Biochemist: Which surface of the target, 2,3,4,5-tetrahydropyridine-2,6-dicarboxylate N-acetyltransferase, does this 94-residue minibinder cover?

The target sequence is MAQERFSNWQPPVFDERGMTKWMWMCQHRQNLKLGPLCDIGAFTYINAKEGVEIGERAQIGSHCSIYSVSTIDEKKGRVVIGKNARVGSHSVIMPGVSIGENAVVGAMSFVNADIPAGSVAVGCPARVIKKN

The starting binder is GDEEVRRFLRAFRRMVDLMERVEKEQGPEAAFRVSRSVMNSPEFQREFGGLSAEDMYNLDVAAQQVKRDNPGKSRAELRELILEAMEREFERRR

A model of the two together, with the target as the first chain:
């Protein structure tokens, strides 16, 4: 069972610059909310200036970029990744996006719009290709 | 094919090594900026083109399993274990 797999899960410990031993990092980590048993892959970058929430048992792949602020277009907005959601490696989540509970974002996706609960989305920009 | 995945894994290891050096000298924010610059480069993107989404998923699953199986390891130990697991996953799929 998933809970047994994470039976010794503990919240991440950040160094003074926001880096974890798991080789992912978060800027403005005081605004990061993590549910229990979530798993964040190595080399993932999170900017939580405007808030980032990652739900219980969510799985974020390696080298993802989760932005609550974007300097390119100056967009800002809290990002919410729901319980049991999965975000494939090398994906980009843009400010203000909500990824619903049990949703799946495929690898190498650029997500600039909300992804409904239980759906599967892929691509750049990500498009829903399957709903549960 | 297989040769493209092998080249990707070597390039990925070099990127991870670079990140570690930049982090020590300039901090983790700089290291993460460098990694994104490298991963978005035309050279690295050509290596990406040799991998299917399934390949990427399976390599990532292998890397994440190392984290779950080795909670007491240091960051340096995890780094090497993760790179080795990704290489082993590639070898298994030949």
């Amino acid at each position: 069972m998933a809970q047994e797999r994470f039976s010794n899960w503990q919240p991440p410990v950040f160094d003074e610059r926001g880096m974890t031993k798991w080789m992912w990092m978060c800027q403005h980590r005081q605004n990061l909310k993590l549910g229990p048993l979530c798993d964040i892959g190595a080399f993932t970058y999170i900017n939580a200036k405007e808030g980032v929430e990652i739900g219980e048992r969510a799985q974020i792949g390696s080298h993802c970029s989760i932005y609550s602020v974007s300097t390119i277009d100056e967009k800002k907005g809290r990002v919410v990744i729901g319980k049991n959601a999965r975000v494939g490696s090398h994906s980009v989540i843009m400010p203000g996006v909500s990824i619903g509970e049990n949703a799946v974002v495929g690898a190498m996706s650029f997500v600039n719009a909300d992804i409904p609960a239980g759906s599967v989305a892929v691509g750049c920009p990500a498009r829903v290709i399957k709903k549960n | 094919g297989d040769e493209e995945v092998r080249r990707f894994l070597r390039a990925f290891r070099r990127m991870v090594d670079l990140m570690e050096r930049v982090e020590k000298e300039q901090g983790p924010e700089a290291a993460f900026r460098v990694s994104r610059s490298v991963m978005n480069s035309p050279e690295f993107q050509r290596e990406f083109g040799g991998l299917s989404a399934e390949d990427m998923y399976n390599l990532d699953v292998a890397a994440q399993q190392v984290k779950r199986d080795n909670p007491g390891k240091s960051r340096a130990e995890l780094r090497e274990l993760i790179l080795e697991a990704m290489e082993r996953e590639f070898e298994r799929r030949r």

Structural biologist: Its helices lie across loops and short strands that mix aromatic rings and methionines with polar groups. All structures and binding outcomes here are computed, not measured.

Biochemist: Each trial is compared with the parent sequence, the best design so far. What does L78I/R79Y do to the binder?

Structural biologist: L78 grazes target K21, W22 and M23, and R79 rests on M23. The pair is expected to reduce affinity sharply. No reliable binding pose emerges, so contacts cannot explain why.

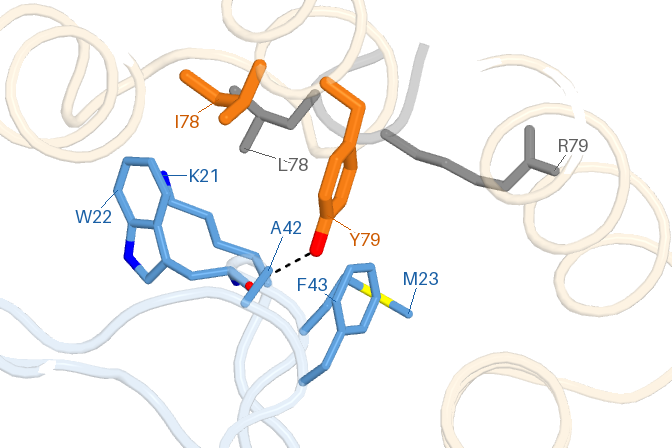
L78I/R79Y near target K21, W22 and M23, with old side chains gray, new ones orange and target residues blue. Here and below, any dashes link polar atoms that lie close in one sampled model; the text goes by what most predictions agree on, which may be fewer bonds.

Biochemist: What about E23K/E29D?

Structural biologist: E23 sits near the like-charged target D15, while E29 touches target M25 and hydrogen-bonds to Q27. The variant comes out far behind in the prediction. Its placement is uncertain, though the shorter aspartate might miss Q27.

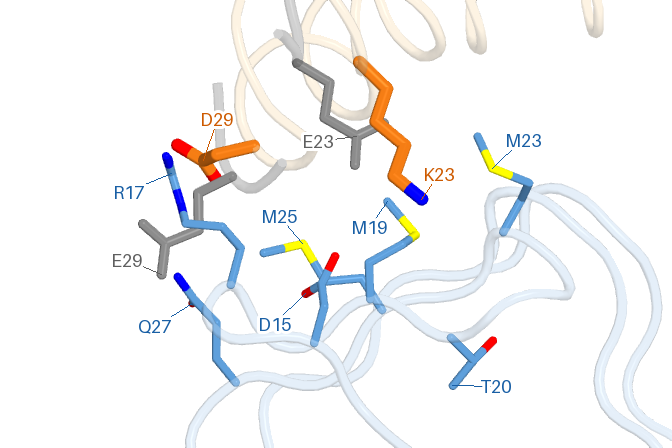
E23K/E29D with target D15, M25 and Q27.

Biochemist: And K67R/L78K?

Structural biologist: K67 lies against target W22, forms a salt bridge with D39 and hydrogen-bonds to the I40 backbone; binder L78 skims W22. This is predicted to be strongly deleterious, with no dependable pose. Arginine keeps the charge but may not fit lysine's niche.

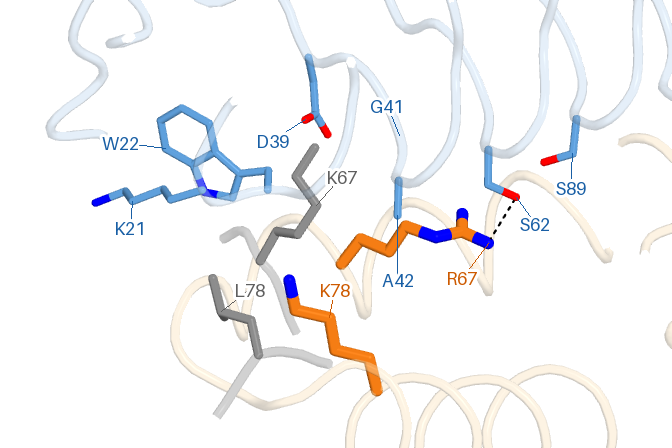
K67R/L78K beside target K21, W22 and D39.

Biochemist: How does R36M fare?

Structural biologist: R36, on helix 2, touches target H63 and hydrogen-bonds to S65 and the backbones of F43 and C64. The replacement is expected to reduce affinity greatly. The complex is unresolved, plausibly because methionine's side chain cannot donate those bonds.

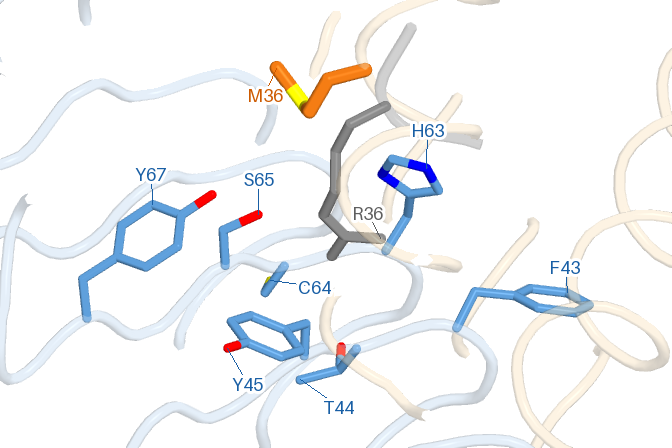
R36M among target F43, H63, C64 and S65.

Biochemist: What happens with K67R/R68V?

Structural biologist: On helix 4, K67 pairs with target D39, and R68 sits near the like-charged target R5. The variant falls far behind in the prediction and cannot be placed reliably. K67R is again a suspect, but is never tried alone.

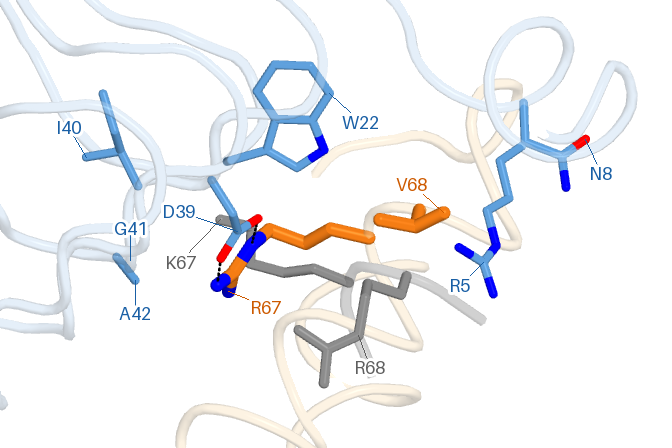
K67R/R68V near target R5, W22 and D39.

Biochemist: And E29Q/R75K?

Structural biologist: E29 bonds to target Q27, and R75 lies along target M19, K21 and M23. The pair is predicted to be deleterious. Both replacements are conservative, and without a trustworthy pose the cause stays open.

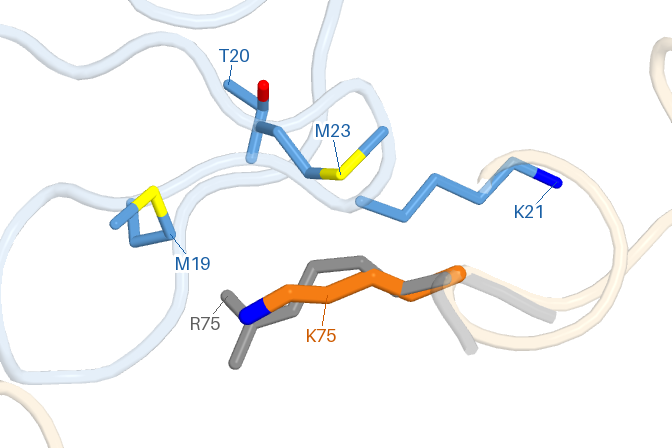
R75K with target M19, K21 and M23.

Biochemist: What does E29A/R79L do?

Structural biologist: E29 meets target M25 and Q27, and R79 meets target M23. Affinity is expected to be much reduced. No clear arrangement emerges, though alanine's inability to keep the Q27 bond may contribute.

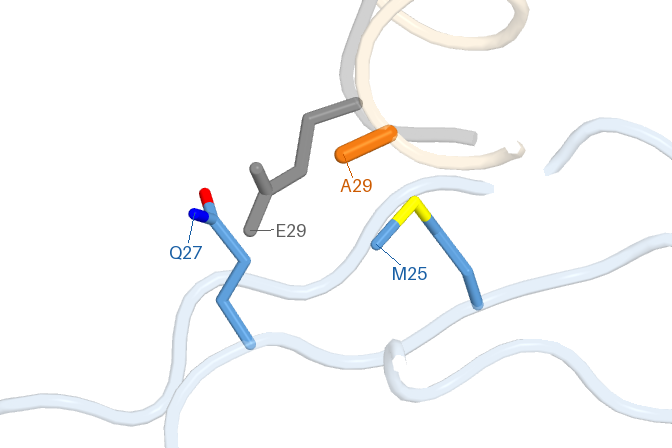
E29A beside target M25 and Q27.

Biochemist: How about E23A/F32I?

Structural biologist: E23 neighbours target D15, while F32 nestles among target M19, W24, M25, F43, T44 and Y45. In the prediction this comes out far behind, with no settled pose. Isoleucine probably cannot fill the ring's space, although E23A may also matter.

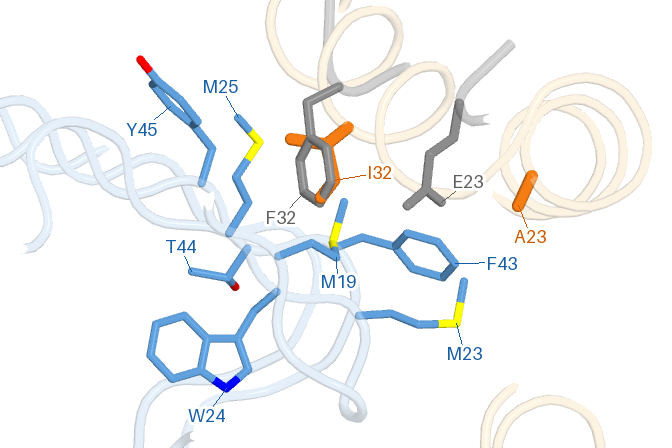
E23A/F32I with target M19, W24, F43 and Y45.

Biochemist: And M56N/R75D?

Structural biologist: M56 touches target H90, and R75 spans target M19, K21 and M23. Together the replacements are predicted to be highly deleterious. The new contacts are uncertain, but both side chains shorten and could lose packing.

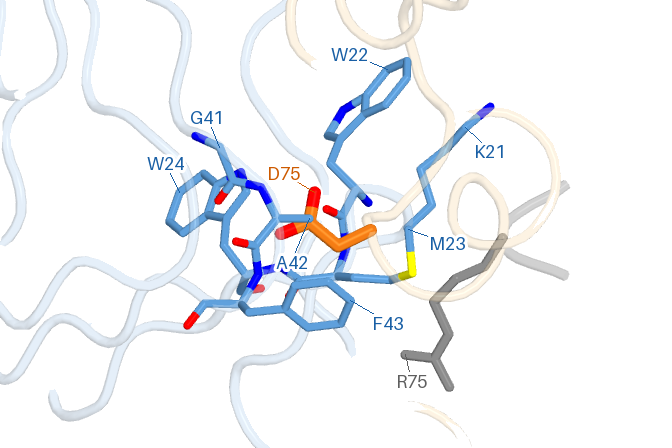
R75D near target K21, W22 and M23.

Biochemist: What about D60L?

Structural biologist: D60, on helix 4, hydrogen-bonds to the side chain and backbone of target S62 and touches S89. Leucine is expected to reduce affinity severely. No convincing pose results, perhaps because a hydrocarbon leaves those polar groups without partners.

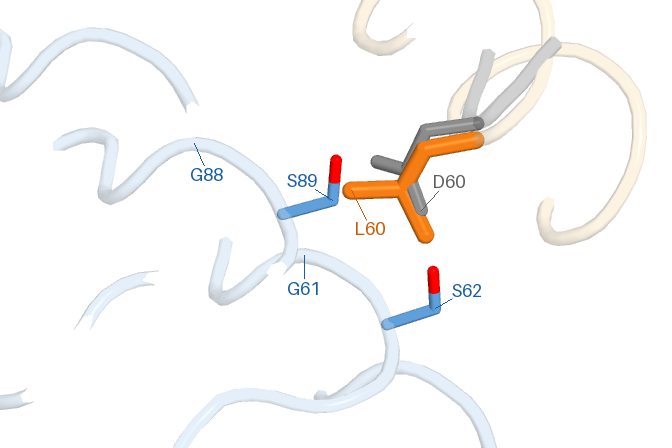
D60L beside target S62 and S89.

Biochemist: How does M39F/Q64F compare?

Structural biologist: M39 rests on target H63 and H90, while Q64 only brushes target D39, G41 and I60. The pair comes out ahead in the prediction and becomes the parent sequence. F39 keeps both histidines and F64 settles against target R5, D39 and G41, though binder M56 loses H90. The rings may fill the interface better, but neither can be credited alone.

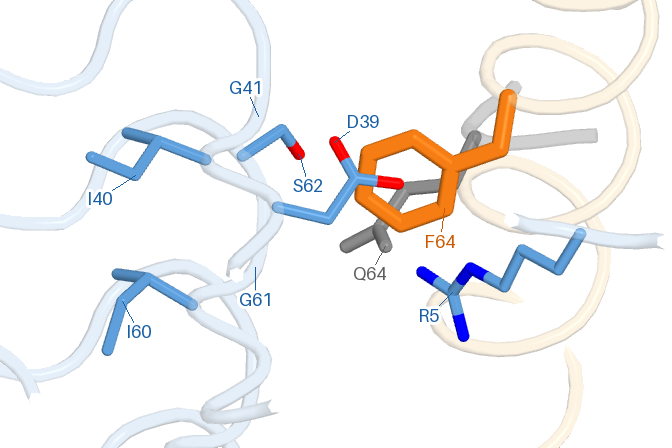
Q64F with target R5, D39 and G41.

Biochemist: And F8Y/V61D?

Structural biologist: Neither F8, on helix 1, nor V61, on helix 4, touches the target consistently. The combination is predicted to be beneficial and is carried forward. Y8 contacts target H90 and hydrogen-bonds to it, while D61 has no steady partner. Binder F12 gains target S62 and H63, as some other contacts slip. The added hydroxyl is a plausible cause, but is not isolated.

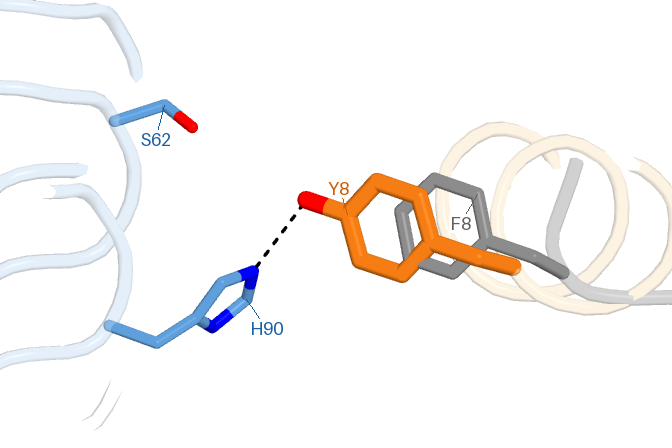
F8Y near target S62 and H90.

Biochemist: What does R75D do by itself?

Structural biologist: In this parent sequence, R75 on helix 5 lies against target K21 and M23. The replacement is expected to reduce affinity substantially. D75 touches target W22 and M23 and bonds backbone to backbone with K21, but the binder shifts, and its Y8, F12 and V16 lose contacts. Arginine's length or charge may help hold the whole binder in position.

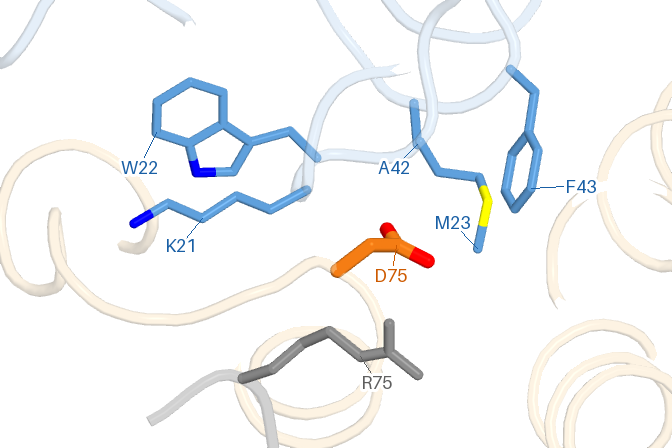
R75D with target K21, W22 and M23.

Biochemist: How about K73L/R79V?

Structural biologist: K73, in a loop, bonds through its backbone to target K21, and R79 leans on target M23. This trial lands far behind in the prediction. Both contacts survive, so they do not explain it. Indirect effects might: binder Y8 and F12 lose packing, and E23 approaches the like-charged target D15.

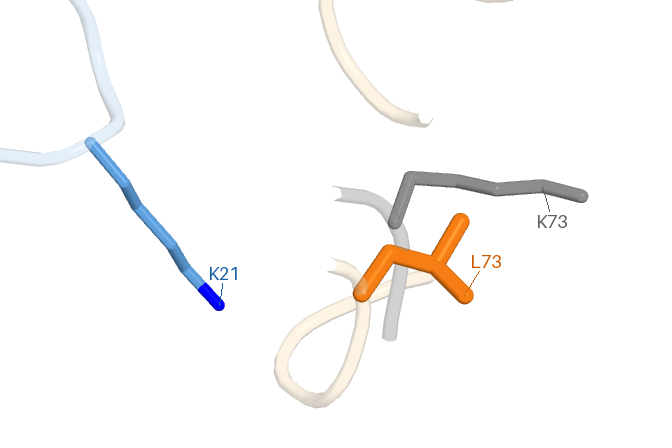
K73L beside target K21.

Biochemist: And A53L?

Structural biologist: A53, on helix 4, has no lasting target contact. Leucine is expected to enhance affinity and joins the parent sequence. It reaches target V122, probably extending the hydrophobic interface. Elsewhere, binder Y8 gains target M108 and binder M15 gains target F43 and H63, while F12, P28 and F39 on the binder give up some packing.

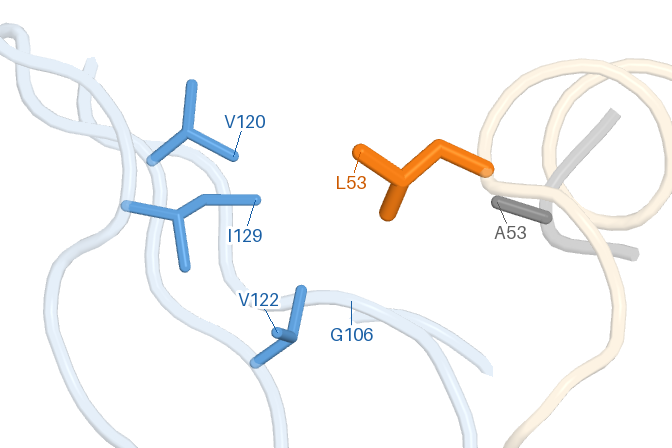
A53L near target V120, V122 and I129.

Biochemist: What happens with R36S/N40D?

Structural biologist: Both original residues hydrogen-bond to target H63 and S65. R36 also bonds to the target backbone at F43 and C64, and N40 at H63 and H90. The pair is predicted to be strongly deleterious. S36 merely grazes target H63, S65 and Y67, and D40 scarcely reaches V92. Losing that polar network is the likely reason, consistent with R36M.

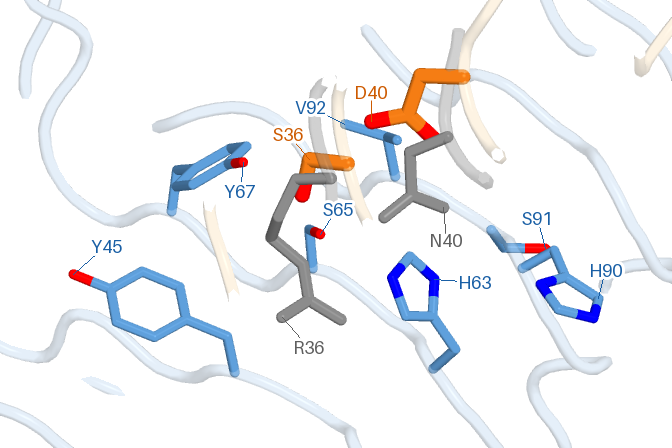
R36S/N40D among target H63, S65, H90 and V92.

Biochemist: Which design is best overall?

Structural biologist: The one carrying F8Y/M39F/A53L/V61D/Q64F, which comes out far ahead of the start in the prediction, with a confidently modelled interface.

Its sequence is GDEEVRRYLRAFRRMVDLMERVEKEQGPEAAFRVSRSVFNSPEFQREFGGLSLEDMYNLDDAAFQVKRDNPGKSRAELRELILEAMEREFERRR

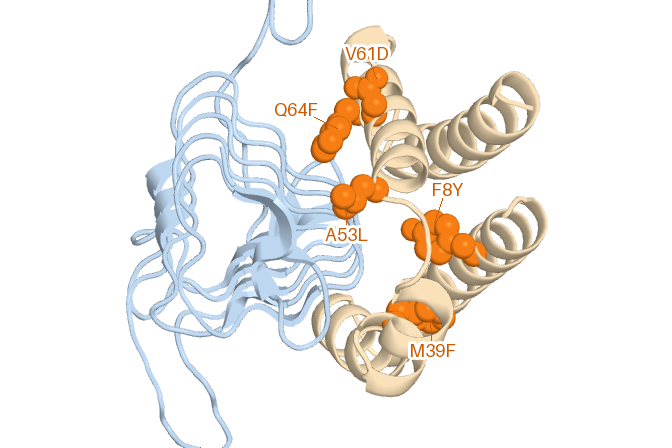
The final complex, with the target pale blue, the binder pale orange and side chains that differ from the start as orange spheres.

Biochemist: What does this target want from a binder?

Structural biologist: The predictions favor polar anchors surrounded by hydrophobic packing. Single replacements give the clearest evidence on the binder: arginine at 36 for hydrogen bonds around target H63 and S65, aspartate at 60 for the target's loop serines, arginine at 75 along target K21 and M23, and leucine at 53 against target V122.

Paired replacements suggest, less firmly, phenylalanine at binder positions 32, 39 and 64, tyrosine at 8 for target H90, asparagine at 40 for the target backbone, and lysine at 67 for target D39.

The predictions disfavor making positions 36 or 60 hydrophobic, or putting aspartate at 75. Even conservative replacements deserve caution where contacts already fit, and added bulk looks most promising where a side chain falls just short of the target.